The binder covers a patch of a DUF967 domain protein from Tremellomycetes where short helices and their adjoining loops present aromatic side chains, exposed backbone and a few charged groups. It is a 72-residue minibinder that meets this surface mainly with its first and third helices. All structures and binding effects described here are model predictions, not experimental findings.

Target sequence: MRKATDYSETDPELSSVLQEHEKTLRLPSFSAEIAWEIGSLLRKRFVEEKAPLGLSAAIQIRAFPEGSSKNPLVLFATTVGDVMPGISSLVAGKANVVSWTGRSTYLSRIDFKKHGIDLAEFGLPSPEYFMHGGAFPVRLVNHEAPVAVIIVSGMPSMADDHQIIVDTVEAYLASLK

Starting binder sequence: MTSKELFFLIFNASVAFLKENGPPSKVTEEGFEKFLDSFREKYKDDPDIDDIAELVKFLLTNLIQNGKLDEL

Predicted complex (target, then binder):
Amino acid sequence: MRKATDYSETDPELSSVLQEHEKTLRLPSFSAEIAWEIGSLLRKRFVEEKAPLGLSAAIQIRAFPEGSSKNPLVLFATTVGDVMPGISSLVAGKANVVSWTGRSTYLSRIDFKKHGIDLAEFGLPSPEYFMHGGAFPVRLVNHEAPVAVIIVSGMPSMADDHQIIVDTVEAYLASLK
Amino acid sequence: MTSKELFFLIFNASVAFLKENGPPSKVTEEGFEKFLDSFREKYKDDPDIDDIAELVKFLLTNLIQNGKLDEL
Repeated sequence: MRKATDYSETDPELSSVLQEHEKTLRLPSFSAEIAWEIGSLLRKRFVEEKAPLGLSAAIQIRAFPEGSSKNPLVLFATTVGDVMPGISSLVAGKANVVSWTGRSTYLSRIDFKKHGIDLAEFGLPSPEYFMHGGAFPVRLVNHEAPVAVIIVSGMPSMADDHQIIVDTVEAYLASLK
Repeated sequence: MTSKELFFLIFNASVAFLKENGPPSKVTEEGFEKFLDSFREKYKDDPDIDDIAELVKFLLTNLIQNGKLDEL
């Protein structure tokens, strides 16, 4: 699959790349055990690929619809390295965008910016709705409503936060074949 | 008309359509697609019309499925 990290934010192809990620990366099933498995693979990938570069992140998986920002149902949570104070607010803010738009934060960001639309227009201001790459909806095959969200926050590049989730889910799906 | 103005024109009309024609179902989904086609035809000369119609469709489908349509 094409990588989000290979495209600038202003590249006209980026939206199609992000749509491909969400169309292709669908799970046959989801459970707390699967969330642990994906979360553990994601942490391992971060430790192997990003931590040696001095990068840090918070990683979380939340179930929907019970994953409200006030009382989220958290199925997986970890940090790698020394994350900044307030990282939990950014994690929640990314999850809120996915809950409202049904799309990854990066796809939402690109499509909304293309048309000059801000979630503040709907009374959903930043940072409570944090439209930065690094939250990805979990969908089942043939089911459009997300059942969960995978969040990574803490790297300088929001494209990296998005792409490490995509790479992990792709590897997880490959392991099922 | 700006891309943002076109978006909100279609978005607001679509909210009214969906509230008037009941909860999501296969029949309502097909009816909503036909409703959006009227805008695709009316604004066929706008280069953003297809992208905007798809964005409106996806957002409102998600908001209905999450029980959030009433927030609008």

Each round alters the current lead, initially the starting binder, and is judged against it.

## Round 1: F11→W

F11, in the binder's first helix, rests against the target's F122. With tryptophan here the modelled interface improves, and this design becomes the current lead.

W11 keeps the contact with F122 and also reaches the target's W100, although binder Q65 loses its contact with target A145. The larger ring probably helps by bridging these aromatic side chains and burying more nonpolar surface.

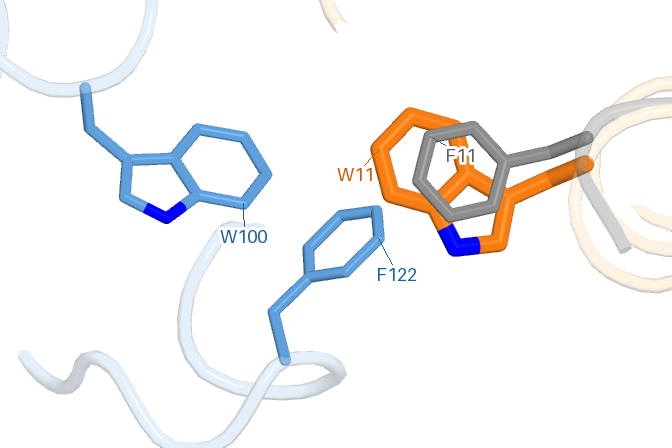
F11→W beside target W100 and F122, with the old side chain in gray, the new one in orange and target residues in blue. Only one of the repeated predictions is pictured each time, with dashes for its possible hydrogen bonds; the text goes by what most predictions agree on, which may be fewer bonds.

## Round 2: L59→N

L59 lies in the third helix, against the target's T101 and F112. Asparagine is predicted to weaken binding, so leucine stays.

N59 touches F112 but no longer T101. Binder F7 and L55 pick up contacts with F112, and L55 with target D111, while a backbone hydrogen bond between binder K4 and target H115 disappears. A polar amide is likely a poor substitute for leucine against this largely nonpolar spot.

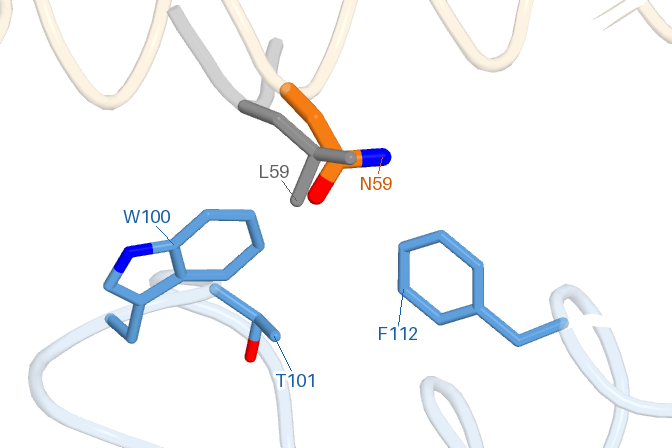
L59→N with target W100, T101 and F112.

## Round 3: D48→Y

The third helix's D48 sits against the target's H115. Predicted affinity is about the same with tyrosine, and the lead is unchanged.

Y48 keeps H115 and adds contact with target K114. The extra contact brings no evident benefit, perhaps because it lies at the exposed rim of the interface.

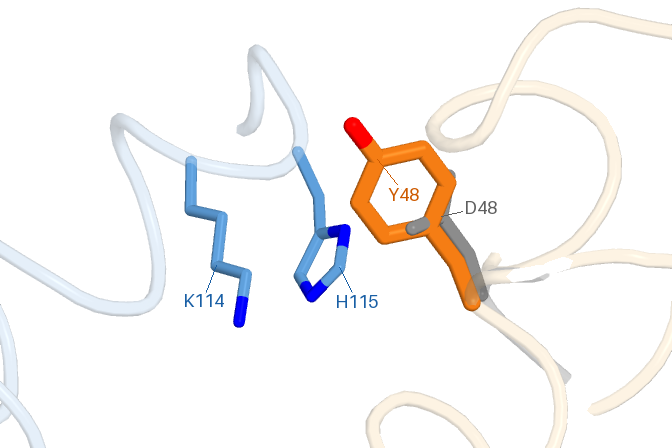
D48→Y with target K114 and H115.

## Round 4: K4→G and N62→Y

In the first helix, K4 forms a salt bridge with target E121 and a backbone hydrogen bond with H115. In the third, N62 hydrogen-bonds to the backbone of target S99 and W100 and lies against T101 and G102. The double variant is predicted to bind far worse and is dropped.

G4 retains the backbone bond but has no side chain for the salt bridge. Y62 spreads over S99 through G102 and P146, keeping the bond to S99 but losing the one to W100, and binder F58 leaves G102. Lost polar contacts, glycine's low helix propensity and tyrosine's bulk could all contribute; neither change is tested alone.

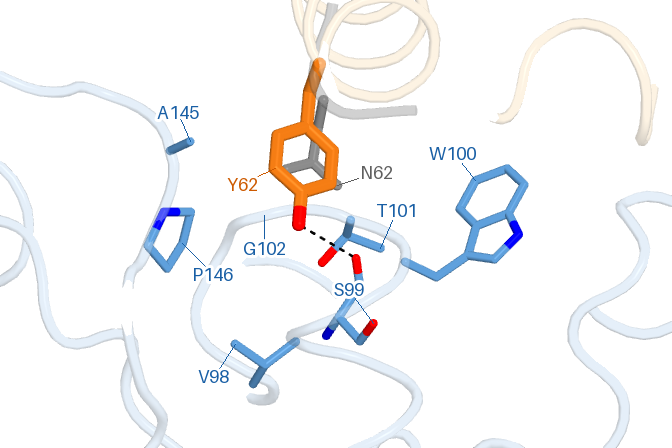
N62→Y with target V98 through G102, A145 and P146.

## Round 5: S3→A

S3, near the start of the first helix, touches the target's H115 and hydrogen-bonds to it. With alanine, the design is less likely to bind, by the model, and serine is retained.

A3 still touches H115 but cannot form the hydrogen bond. Since the change removes only a hydroxyl, that bond is the likely source of the difference.

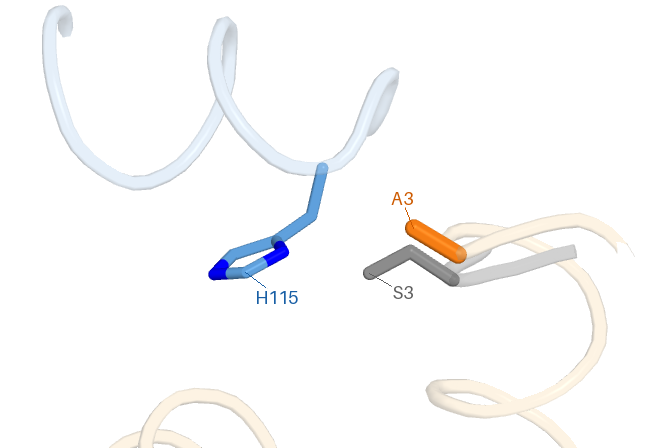
S3→A next to target H115.

## Round 6: F8→I and L59→R

F8 in the first helix contacts the target's I117, E121 and F122, while L59 covers T101 and F112. The modelled interface deteriorates sharply, and neither change is kept.

The model cannot place this binder reliably, so its contacts are unknown. Isoleucine removes a broad aromatic face, and arginine puts a long, charged side chain on a nonpolar patch. Either or both may be responsible.

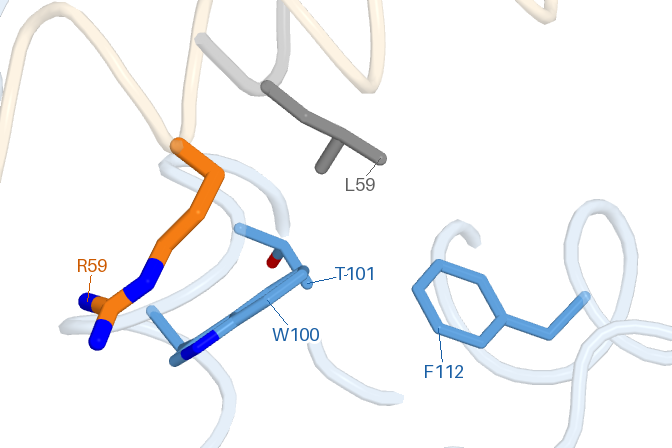
L59→R with target W100, T101 and F112.

## Round 7: I52→Y

I52, in the third helix, leans on the target's H115. Predicted affinity is much lower with tyrosine, so the lead keeps isoleucine.

No dependable binding arrangement emerges, leaving no contacts to explain the loss. One possibility is that the large ring does not fit between the binder's helices and H115.

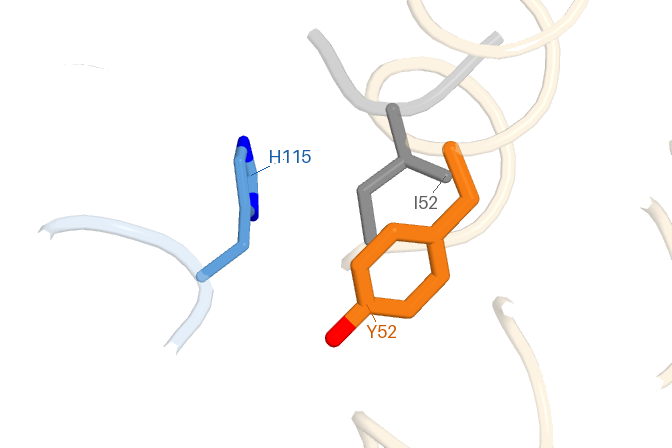
I52→Y near target H115.

## Round 8: K68→R

K68, in the loop after the third helix, hydrogen-bonds to the target's S99. The arginine variant is predicted to bind better and takes over as the current lead.

R68 preserves that bond and also lies against target K70, which now forms a salt bridge with binder E71. Arginine's longer reach and flat guanidinium group may let it hold S99 while covering more of the neighbouring surface.

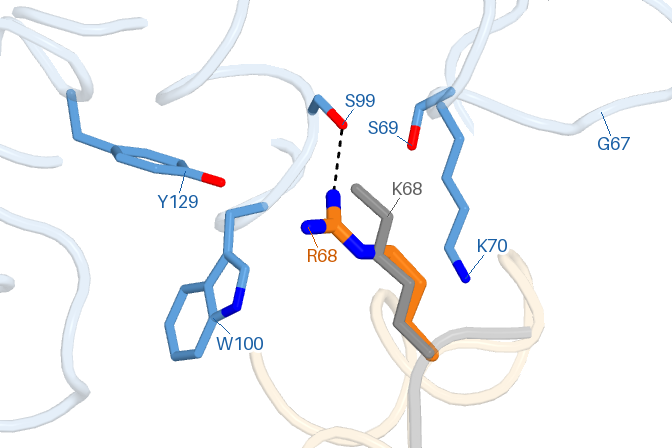
K68→R with target G67, S69, K70, S99, W100 and Y129.

## Round 9: Q65→R and N66→T

At the end of the third helix, Q65 touches the target's A145 in the current lead, and N66 only grazes G67, S69 and S99. Together the changes leave predicted binding essentially where it was, and they are not adopted.

R65 contacts target E144 without a salt bridge, and T66 remains marginal. Binder N62 loses its contact with G102, and the salt bridge from binder E71 to target K70 opens. These positions may be too peripheral to matter much, though opposing effects could also cancel.

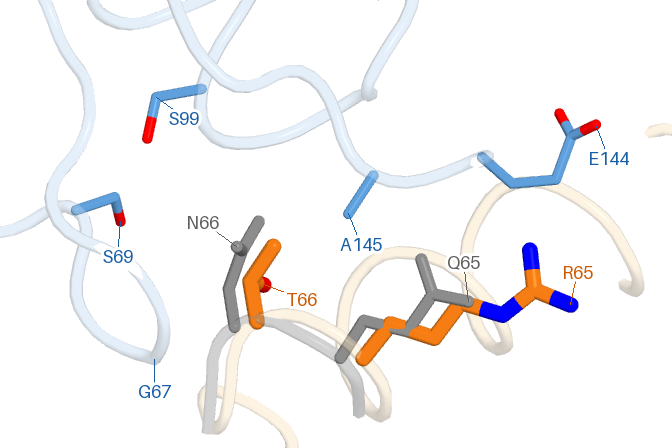
Q65→R and N66→T with target G67, S69, S99, E144 and A145.

## Round 10: W11→D and L63→M

W11 spans the target's W100 and F122, and L63 in the third helix also rests on W100. By the model, this variant is far less likely to bind, and it is discarded.

Its position on the target is too uncertain to assign contacts. A small, charged aspartate between aromatic rings is chemically the more suspect change, but its effect cannot be separated from methionine's.

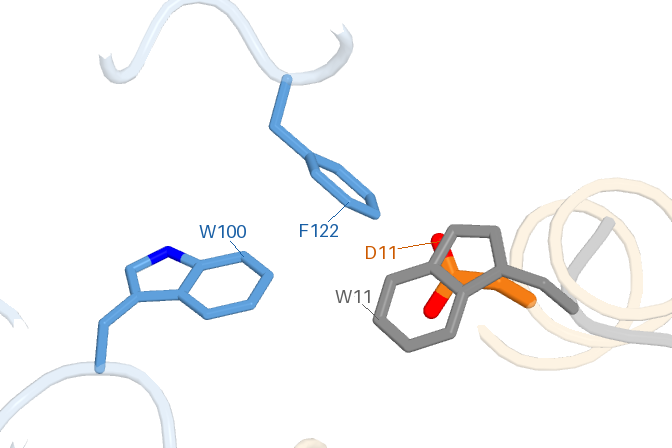
W11→D with target W100 and F122.

## Round 11: Q65→I

Q65, which touches the target's A145, becomes isoleucine. The modelled interface neither improves nor deteriorates appreciably, and glutamine remains.

I65 touches the same alanine, suggesting that this contact makes few demands on side-chain chemistry. The salt bridge between binder E71 and target K70 is again lost without evident cost, so it is probably not the main benefit of R68.

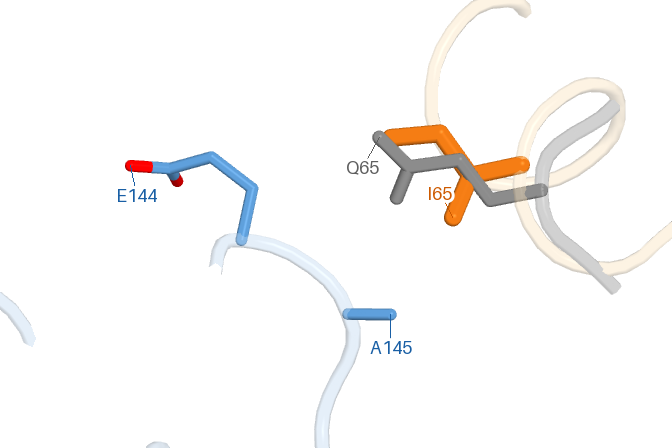
Q65→I with target E144 and A145.

## Round 12: F58→L and L63→V

On the third helix, F58 lies over the target's G102 and R103, and L63 meets W100. Predicted affinity is lower for the pair, which is not carried forward.

L58 only brushes R103. V63 still reaches W100, and binder N66 gains a hydrogen bond to the backbone of S99. Losing the ring's coverage of the target loop is a plausible cause, but valine, which is shorter and less suited to helices, may share the responsibility.

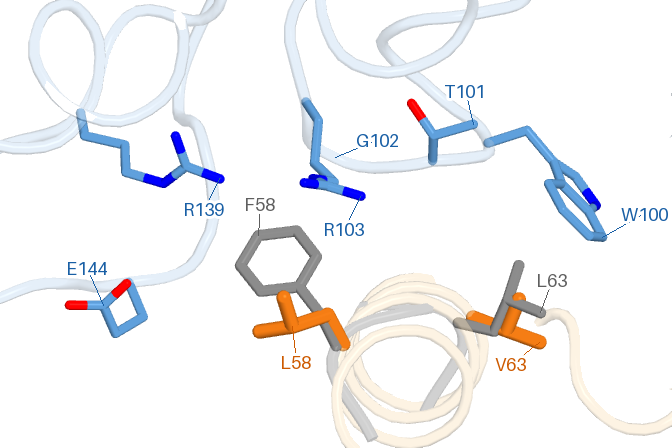
F58→L and L63→V with target W100 through R103, R139 and E144.

## Round 13: N62→S

N62 bonds to the backbone of the target's S99 and W100 and sits against T101 and G102. Serine is predicted to weaken binding, leaving the lead as it is.

S62 makes a hydrogen bond to the G102 backbone but gives up asparagine's other interactions. It is probably too short to reach along this stretch of exposed backbone.

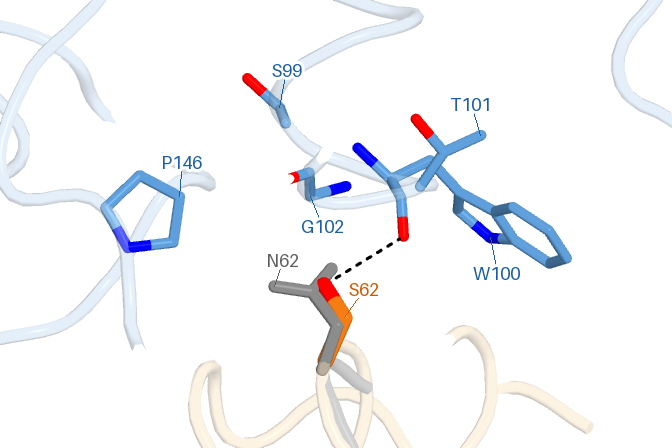
N62→S with target S99 through G102 and P146.

## Round 14: L55→I

L55, in the third helix, is only in glancing contact with the target's R103, D111, F112, H115 and I117. The isoleucine variant is predicted to bind about equally well and does not replace the lead.

I55 settles against D111, and binder D51 gains a hydrogen bond to H115. A loosely fitted position can plausibly accept either of these similarly sized nonpolar residues.

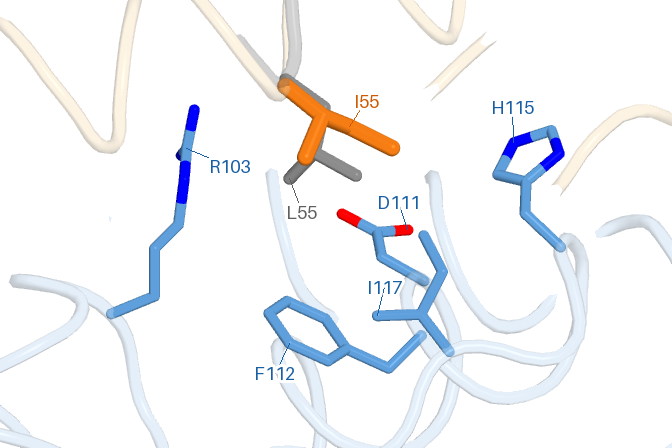
L55→I with target R103, D111, F112, H115 and I117.

## Round 15: D48→V and L59→S

D48 contacts the target's H115, and L59 contacts T101 and F112. With both replaced, the modelled interface deteriorates, so the lead stands.

V48 still touches H115, but S59 hardly reaches W100, T101 or F112. As in round 2, binder F7 and L55 gain contacts around F112, and K4 loses its backbone bond to H115. The resemblance points toward the missing leucine, although a contribution from valine cannot be excluded.

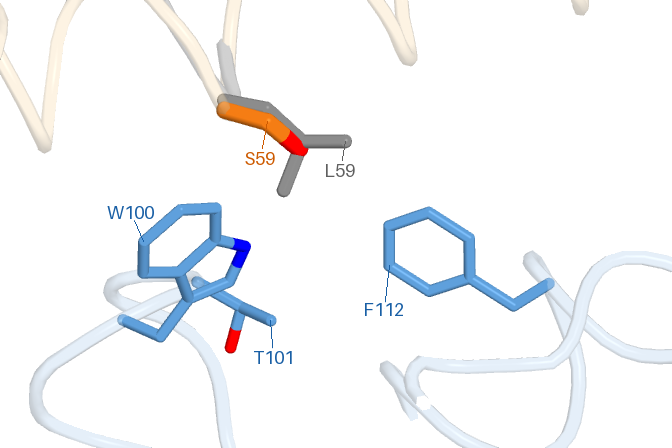
L59→S with target W100, T101 and F112.

## Round 16: N62→H and L63→Q

N62 hydrogen-bonds to the backbone of the target's S99 and W100 and touches T101 and G102; its neighbour L63 rests on W100. The pair is predicted to strengthen binding, and the design becomes the current lead.

H62 bonds to the backbone of S99 and G102 and lies against T101, G102 and target F64. Q63 stays on W100 and takes over the hydrogen bond to its backbone. Binder R68 adds a bond to the S99 backbone, while E71 loses its salt bridge. The likely gain is fuller pairing with the target's exposed backbone while W100 remains covered, but neither change can be credited individually.

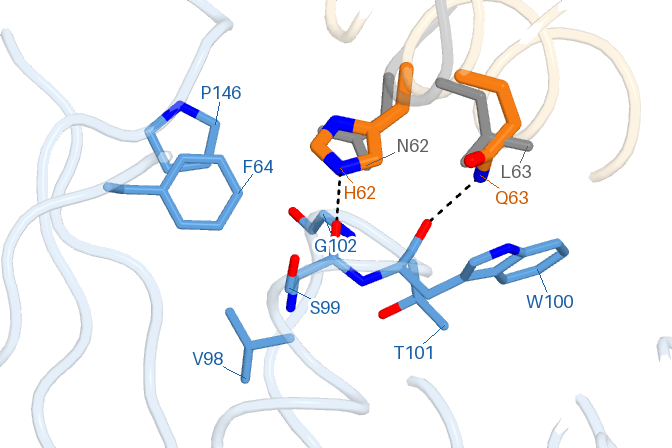
N62→H and L63→Q with target F64, V98 through G102 and P146.

## Round 17: N12→R

N12, in the first helix, has no persistent contact with the target. Arginine makes no appreciable difference to predicted affinity and is not retained.

R12 finds no lasting partner either, which probably explains why its added charge has so little effect.

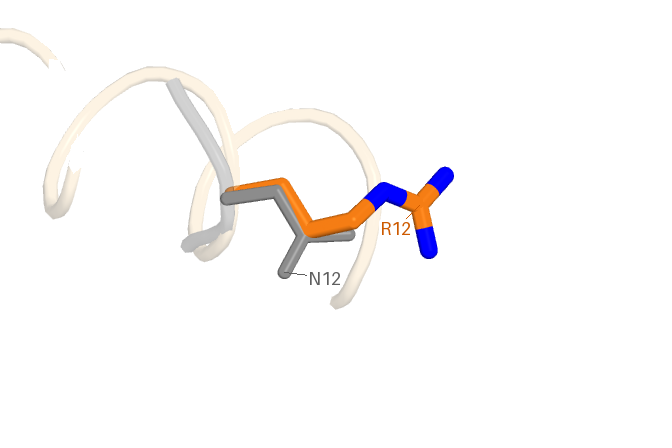
N12→R, with no target residue near enough to be drawn.

## What the predictions favor

The best design overall comes from round 16 and carries F11→W, N62→H, L63→Q and K68→R. It is predicted to bind far better than the starting binder, and the model places it confidently.

Final binder sequence: MTSKELFFLIWNASVAFLKENGPPSKVTEEGFEKFLDSFREKYKDDPDIDDIAELVKFLLTHQIQNGRLDEL

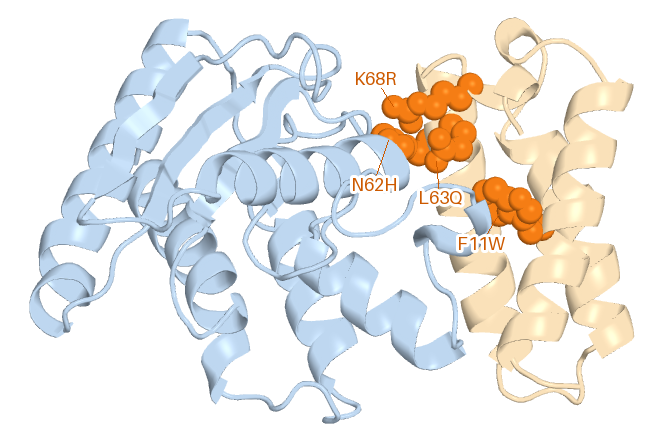
The final complex, with the target in pale blue, the binder in pale orange and side chains that differ from the start as orange spheres.

The predictions favor broad nonpolar coverage of the target's aromatic residues. Binder W11 bridges W100 and F122, F7 and F8 cover I117 and F122, and L59 sits on T101 and F112. F58 covers G102 and R103, though it and F8 are changed only alongside other residues, and F7 is never varied.

Along the target's S99 to G102 stretch, they favor hydrogen-bonding side chains with enough reach: H62 together with Q63, and R68. Around target H115, they favor the hydroxyl of binder S3 and isoleucine at 52. Salt bridges from binder K4 to E121 and D51 to K114 persist, but their individual value is untested.

Binder positions 12, 48, 55, 65 and 66 appear tolerant of at least some substitutions, without a predicted gain. The changes to avoid are polar residues at 59, tyrosine at 52, serine at 62 and loss of the hydroxyl at 3. On evidence from paired changes only, aspartate at 11, glycine at 4 and tyrosine at 62 also look unfavorable.